# Fitting an antibody to nucleoside 2-deoxyribosyltransferase

This site on nucleoside 2-deoxyribosyltransferase mixes oily and charged chemistry. A helical surface carries tyrosines between glutamates and arginines, beside a hydrophobic strand and a loop bearing an aspartate. A binder must cover the nonpolar parts while finding partners for the polar groups it shields from water.

All structures and binding changes here come from computation, not experiment.

Target: MSKIFIICPVRNASEESNAYIRGYVERLEERGHKVHWPMRDTKQDDPTGGLMVCRDNFEAILAADEVHIFWDPESRGSRFDGGMLFALLRLGYRKKIVFINDVRPTPGKSFENIFLAIAGGFDLSR

Starting antibody Fv: VH: EVQLVESGGGLVQPGGSLRLSCAASGFTFRIYRMNWVRQAPGKGLEWVGQIKLKLESYTTHYAESVKGRFTISRDDSKNSLYLQMNSLKTEDTAVYYCARAEPPDGGSDYWGQGTTVTVSS VL: DIVMTQTPLSLSVTPGQPASISCKSSQSLLSYQGKIRLNWVLQKPGQSPQRLIYEVGNLASGVPDRFSGSGSGTDFTLKISRVEAEDVGVYYCMQTLENTTFGQGTKLEIK

Co-folded model of the target and the binder:
Amino acid sequence: MSKIFIICPVRNASEESNAYIRGYVERLEERGHKVHWPMRDTKQDDPTGGLMVCRDNFEAILAADEVHIFWDPESRGSRFDGGMLFALLRLGYRKKIVFINDVRPTPGKSFENIFLAIAGGFDLSR
Amino acid sequence: EVQLVESGGGLVQPGGSLRLSCAASGFTFRIYRMNWVRQAPGKGLEWVGQIKLKLESYTTHYAESVKGRFTISRDDSKNSLYLQMNSLKTEDTAVYYCARAEPPDGGSDYWGQGTTVTVSS
Amino acid sequence: DIVMTQTPLSLSVTPGQPASISCKSSQSLLSYQGKIRLNWVLQKPGQSPQRLIYEVGNLASGVPDRFSGSGSGTDFTLKISRVEAEDVGVYYCMQTLENTTFGQGTKLEIK
Repeated sequence: MSKIFIICPVRNASEESNAYIRGYVERLEERGHKVHWPMRDTKQDDPTGGLMVCRDNFEAILAADEVHIFWDPESRGSRFDGGMLFALLRLGYRKKIVFINDVRPTPGKSFENIFLAIAGGFDLSR
Repeated sequence: EVQLVESGGGLVQPGGSLRLSCAASGFTFRIYRMNWVRQAPGKGLEWVGQIKLKLESYTTHYAESVKGRFTISRDDSKNSLYLQMNSLKTEDTAVYYCARAEPPDGGSDYWGQGTTVTVSS
Repeated sequence: DIVMTQTPLSLSVTPGQPASISCKSSQSLLSYQGKIRLNWVLQKPGQSPQRLIYEVGNLASGVPDRFSGSGSGTDFTLKISRVEAEDVGVYYCMQTLENTTFGQGTKLEIK
């Protein structure tokens, strides 16, 4: 049993991406994992303009053993969550990184290249 | 219960065309990639091609041996997978299986019973 | 295409004895996401294929723990610790890194 946080689009998530991620989460939970899926598990009605959503997601990432990523480059929330994950890894927290969709390297600099390197074993904490 | 049922096989002459169907039930069809795999009489398994999800723009990939002659499509509203086979050759004679694949990195996990295609004069 | 080469192509085993099947790929099966996309499939006589093992060593649902998979890089192995009569059939290794290719198959028979 692992505690797993899902980085994924929420606000502008398509019906297709939600169905895909739901199926993935269900398979993880059938295997006995405890999953935090922000669409389902983070209270999205946030009168603070997003502060509570981000704080709650941070606490869930901090508690997780693994972070699984459905990467959508158009998702601003995913980039923010990715930044929080990066900071924790830099500080020496151990999180296993798993991709839920096909993510390939890009030319130049990108979030894709960063998280692929980390998933491939780059030790961000030194 | 996951079920995949192929149909549409039969006897066809070289140069002919045939369309195979695969009816899916017992799972959420639209979130699985789908493969066609064939097996010539007395031979091993040979992958034919794959169609990905709507989320993945229904991208298709084909084995070199069938590229340009075969077309894979799916209808998520009917839980159905299709294989259009054109310019058939005697070496296309095989049992054709449909199989689902758990994305992004799963191999085919459930297979149908197969449908037989015979290409001969 | 990635070529998958199995040895042996045929294997005859006394019940209760171990069996081992080797599979070699023409290139590394490591994906950009750090997963090794190597699977094992069994086709029993008169039946459709069924998945045994995914991602090198993970048993598919319902597969007995006498089956195991191992390997890295380009060299992979399927082992059966104690062969039973129900294990008869043809075993294929299968890569899913670039399209899909199968090994030639290994026919397992009981002596």

Numbering is sequential along each chain, and each variant is made from, and compared with, the best design so far.

## The helix face and neighboring strand

Problem: What does heavy-chain Leu55Phe in CDR-H2 do together with light-chain Lys35Ile in CDR-L1?

Solution: Predicted affinity is essentially unchanged, and neither replacement is kept. Phenylalanine retains leucine's packing against target Tyr20 and Phe70 but loses Glu16 and Ser17, while isoleucine gives up lysine's faint contact with target Val98. Heavy-chain Pro104 gains contact with target Tyr24, perhaps offsetting these losses.

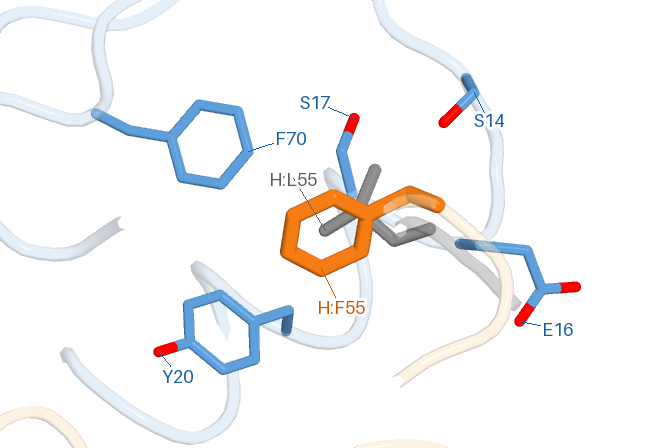
Heavy-chain Leu55Phe, old side chain gray and new orange, with target Glu16, Ser17, Tyr20 and Phe70 in blue. The close-ups each come from a single predicted structure, whose polar contacts are dashed; the text counts only contacts that most of the models share.

Problem: How does heavy-chain Ile31Trp in CDR-H1 fare with light-chain Lys35Leu?

Solution: Predicted affinity decreases sharply. Isoleucine rests against target Ala19 and Tyr20, and lysine grazes Val98, but the variant cannot be placed reliably. Tryptophan may be too bulky for the helix face, though its effect is not isolated.

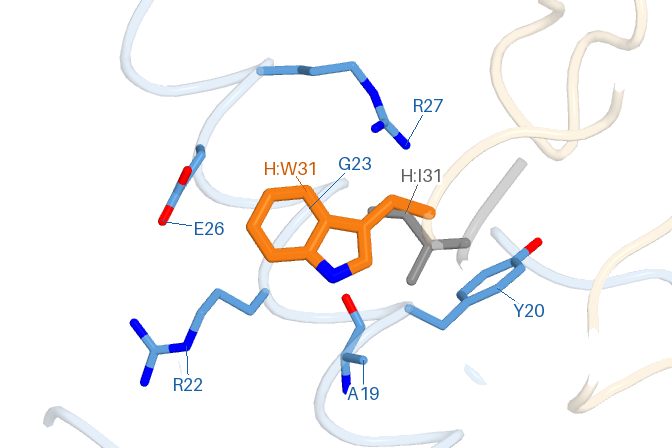
Heavy-chain Ile31Trp with target Ala19, Tyr20, Gly23 and Arg27.

Problem: What follows from heavy-chain Pro104Gly in CDR-H3 plus light-chain Lys35Arg/Asn99Gly in CDR-L1 and CDR-L3?

Solution: Predicted affinity increases, making this the best design so far. Proline's packing against target Ile100 and Asn101 gives way to a hydrogen bond from the glycine backbone to target Tyr20. Arginine lies against target Tyr24 and Val98 and hydrogen-bonds to Tyr24 and the Phe99 backbone; its broad guanidinium plausibly bridges partners that lysine cannot. Light-chain position 99 has no lasting contact either way. Elsewhere, light-chain Tyr54 gains a hydrogen bond to target Arg31, while heavy-chain Leu55 leaves target Ser17 and Phe70. All three replacements carry forward, with no way to credit one alone.

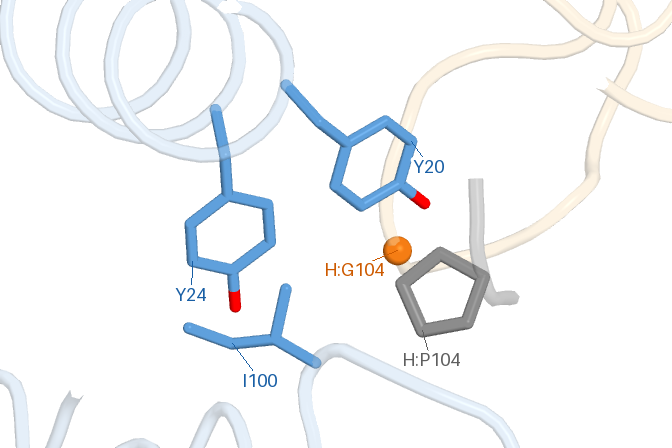
Heavy-chain Pro104Gly with target Tyr20, Tyr24 and Ile100, the old binder overlaid on the new pose.

## The acidic patches

Problem: What is the effect of heavy-chain Arg30Trp/Glu56Arg, in CDR-H1 and CDR-H2?

Solution: There is a large decrease in predicted affinity. Heavy-chain Arg30 lies at the edge of target Glu15, Glu16 and Ala19, and heavy-chain Glu56 sits near the similarly charged target Asp102. Reversing that charge looks attractive, yet no dependable complex emerges. Losing a cation beside the glutamates, or crowding cations around the aspartate, could be responsible.

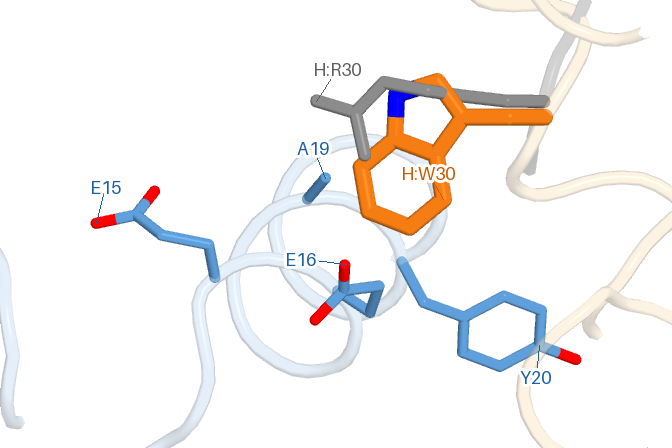
Heavy-chain Arg30Trp, overlaid on the earlier design's pose, with target Glu15, Glu16, Ala19 and Tyr20.

Problem: And heavy-chain Arg30Leu/Arg33Asn, both in CDR-H1?

Solution: Predicted affinity decreases steeply. One arginine borders the target's glutamates and the other forms a salt bridge with target Asp102. The new contacts are uncertain, but neutral side chains presumably sacrifice attraction to both acidic patches.

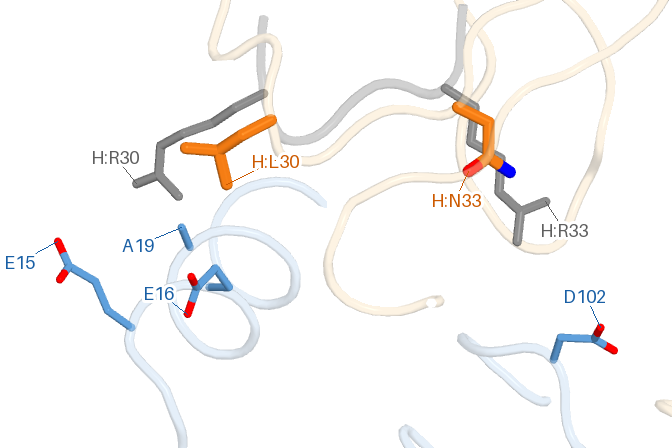
Heavy-chain Arg30Leu/Arg33Asn with target Glu15, Glu16, Ala19 and Asp102.

## Tyrosine and arginine along the helix

Problem: What happens with heavy-chain Leu53Ile in CDR-H2 and light-chain Thr96Ser in CDR-L3?

Solution: Predicted affinity holds about level, so the variant is set aside. Both isomers press against target Tyr20, and neither threonine nor serine steadily touches the target. Heavy-chain Leu55 regains target Ser17 without evident benefit.

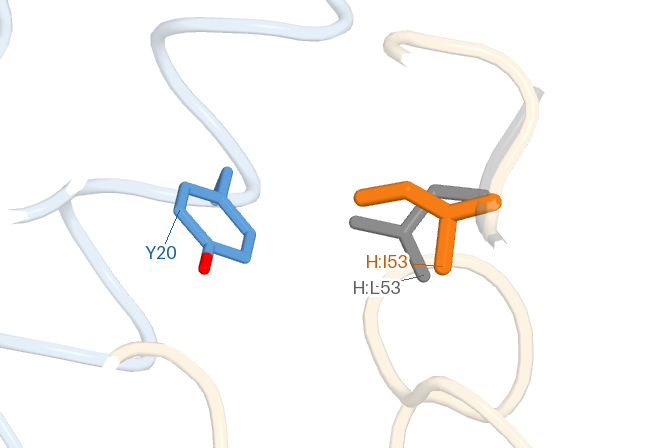
Heavy-chain Leu53Ile beside target Tyr20.

Problem: What if heavy-chain Leu53Ile comes with light-chain Val56Ala in CDR-L2?

Solution: This pairing increases predicted affinity, and both replacements are kept. Isoleucine again meets target Tyr20, while heavy-chain Leu55 recovers both target Ser17 and Phe70. Light-chain position 56 has no stable target contact before or after, so any contribution from it is probably indirect.

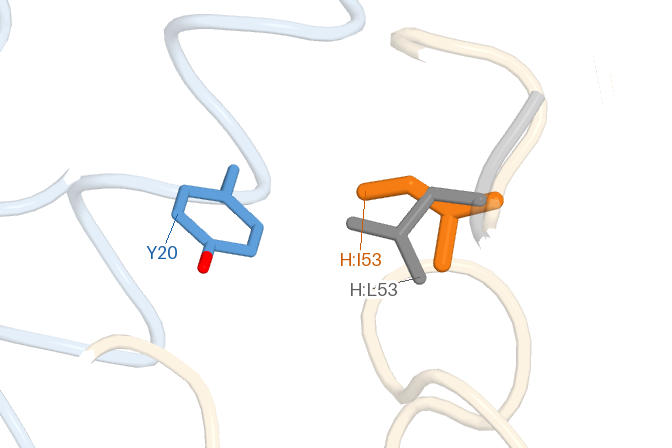
Heavy-chain Leu53Ile and target Tyr20 in this variant.

Problem: How does the design respond to heavy-chain Asp105Val in CDR-H3 with light-chain Gly57Ser in CDR-L2?

Solution: Predicted affinity increases, and both join the best design so far. Aspartate's salt bridge with target Arg31 becomes a glancing touch from valine, and light-chain position 57 makes no steady contact in either form. Heavy-chain Lys54 takes over from heavy-chain Arg30 in pairing with target Glu16, while heavy-chain Pro103 loses target Tyr24. These contacts do not readily explain the gain.

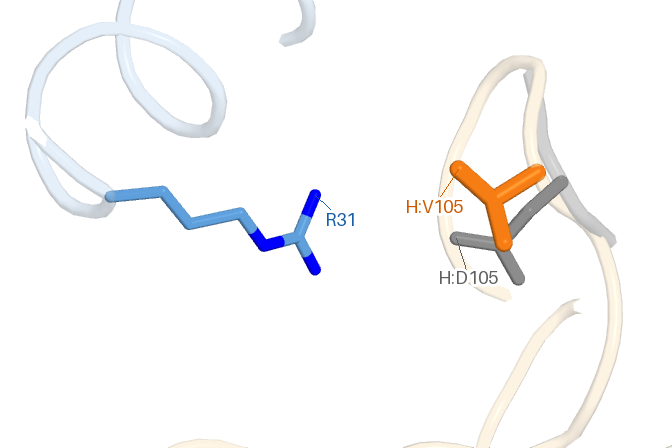
Heavy-chain Asp105Val beside target Arg31.

## Where helix, strand and loop meet

Problem: What comes of heavy-chain Pro103Val in CDR-H3 with light-chain Gln33Leu in CDR-L1?

Solution: Predicted affinity decreases greatly, and the binding geometry is unresolved. Proline sits against target Tyr20. Glutamine contacts target Phe99 and Asp102, pairs backbones with Phe99 and hydrogen-bonds to the Val103 backbone. Leucine cannot make that last bond, and valine may loosen CDR-H3; either could matter.

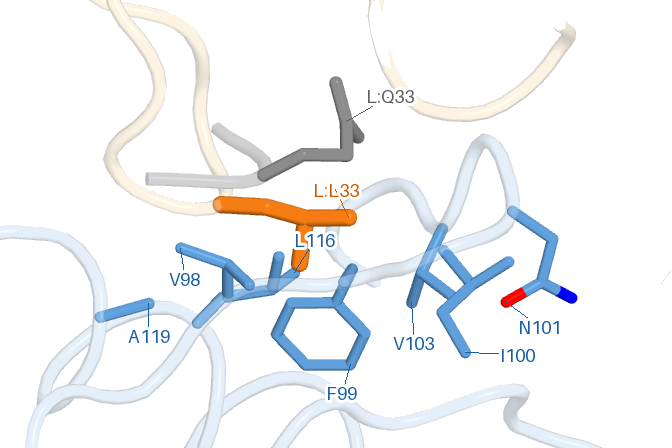
Light-chain Gln33Leu, overlaid on the earlier design's pose, with target Phe99, Asn101 and Val103.

Problem: What does heavy-chain Lys52Arg/Gly104Ile, in CDR-H2 and CDR-H3, do?

Solution: It strongly decreases predicted affinity. Despite equal charge, arginine loses lysine's salt bridge with target Asp102, and the bridge from heavy-chain Arg33 also disappears. Isoleucine reaches target Ile100, but glycine's backbone bond to target Tyr20 is gone. The added packing apparently cannot repay these polar losses.

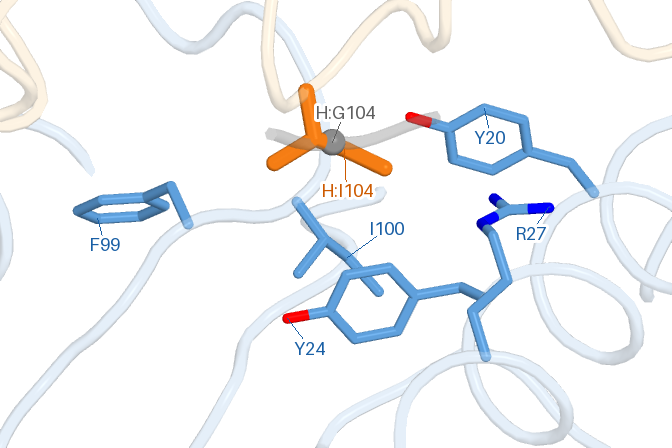
Heavy-chain Gly104Ile with target Tyr20, Tyr24 and Ile100.

Problem: How about heavy-chain Gly104Ser with light-chain Gln33Leu?

Solution: The decrease in predicted affinity is large. The original residues hydrogen-bond to target Tyr20 and Val103, respectively, whereas the variant has no trustworthy placement. A second loss involving Gln33Leu casts suspicion on it, although serine might also disturb a conformation that glycine allows.

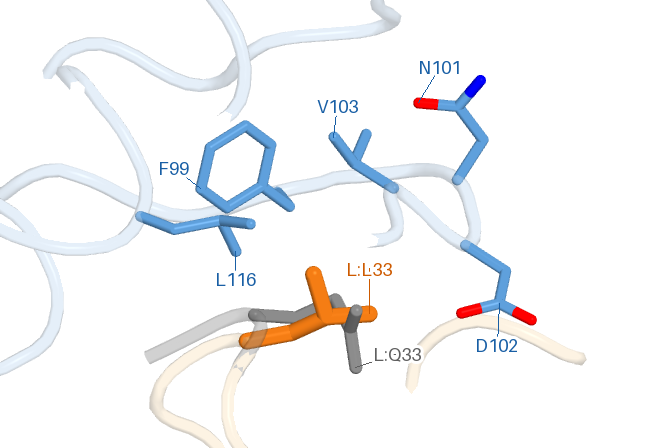
Light-chain Gln33Leu with target Phe99, Asp102 and Val103.

Problem: What results from heavy-chain Tyr32Trp in CDR-H1 with light-chain Gly34Tyr in CDR-L1?

Solution: Predicted affinity decreases markedly. Both original residues only brush the target. Tryptophan now leans on target Arg27, and the new tyrosine on target Leu116, Ala119 and Gly120. However, heavy-chain Lys52 loses its bridge to target Asp102, and light-chain Gln33 its backbone bond to target Phe99. The extra bulk may push these partners apart.

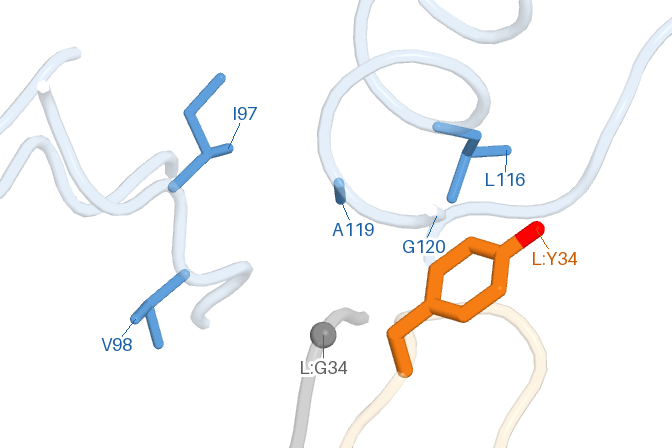
Light-chain Gly34Tyr with target Leu116, Ala119 and Gly120.

Problem: How does heavy-chain Arg33Lys/Asp109Ser, in CDR-H1 and CDR-H3, fare with light-chain Arg35Asn?

Solution: Together they decrease predicted affinity severely, leaving no credible arrangement to inspect. Beforehand, heavy-chain Arg33 and Asp109 form salt bridges with target Asp102 and Arg27, respectively, and light-chain Arg35 links target Tyr24 to Phe99. Serine lacks the charge, and asparagine probably lacks the reach, but the three effects cannot be separated.

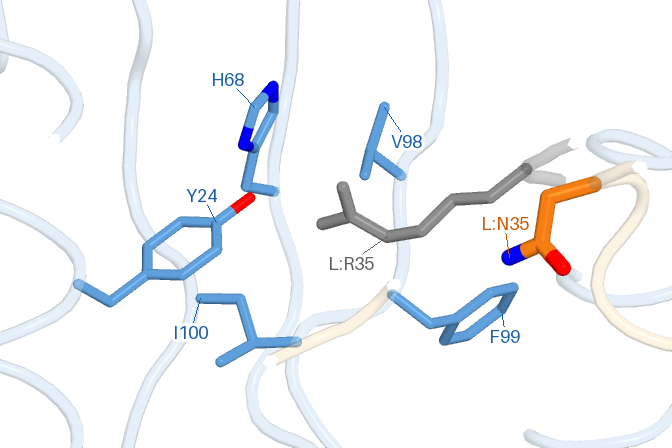
Light-chain Arg35Asn with target Tyr24, Val98 and Phe99.

Problem: What happens with heavy-chain Gly104Leu and light-chain Arg35Phe?

Solution: Predicted affinity decreases by a wide margin. Glycine and arginine supply hydrogen bonds to target Tyr20, Tyr24 and Phe99; their successors' contacts cannot be assigned. Phenylalanine has no side-chain donors, and leucine may crowd the helix.

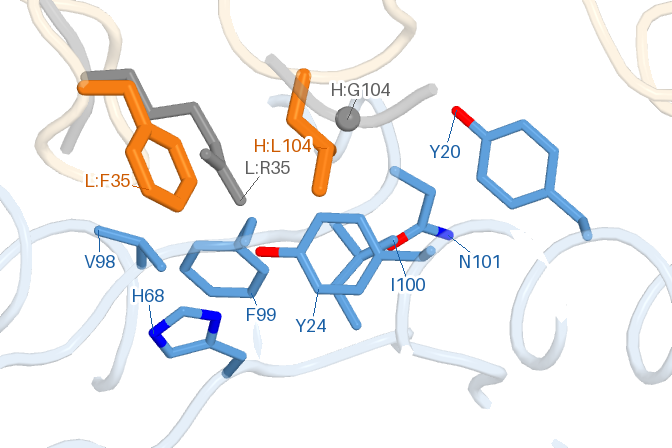
Light-chain Arg35Phe and heavy-chain Gly104Leu, overlaid on the earlier design's pose, with target Tyr20, Tyr24, Val98 and Phe99.

## The whole interface

The best design overall carries heavy-chain Leu53Ile/Pro104Gly/Asp105Val and light-chain Lys35Arg/Val56Ala/Gly57Ser/Asn99Gly. Its predicted affinity is far above the start's, and its interface is modelled with confidence.

Final sequence: VH: EVQLVESGGGLVQPGGSLRLSCAASGFTFRIYRMNWVRQAPGKGLEWVGQIKIKLESYTTHYAESVKGRFTISRDDSKNSLYLQMNSLKTEDTAVYYCARAEPGVGGSDYWGQGTTVTVSS VL: DIVMTQTPLSLSVTPGQPASISCKSSQSLLSYQGRIRLNWVLQKPGQSPQRLIYEASNLASGVPDRFSGSGSGTDFTLKISRVEAEDVGVYYCMQTLEGTTFGQGTKLEIK

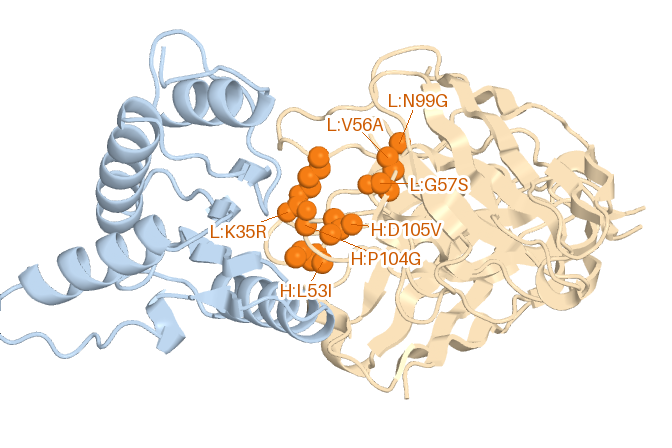
The final complex, target pale blue and binder pale orange, with side chains that differ from the start as orange spheres.

The predictions favor moderately sized nonpolar residues around target Tyr20: heavy-chain Ile31, Ile53, Leu55 and Pro103, with Gly104 offering its backbone. Complementary charges surround them. Heavy-chain Arg30 and Lys54 meet target Glu15 and Glu16, heavy-chain Arg33 and Lys52 meet target Asp102, and heavy-chain Glu102 and Asp109 meet target Arg27. Along the strand and loop, the favored side chains are long hydrogen-bond donors, light-chain Arg35 and Gln33.

The predictions argue against combinations that trade these polar partners for hydrophobic ones, enlarge heavy-chain Gly104, or add bulky aromatics to CDR-H1 and CDR-L1. Because replacements always come in groups here, each single-position preference remains an inference.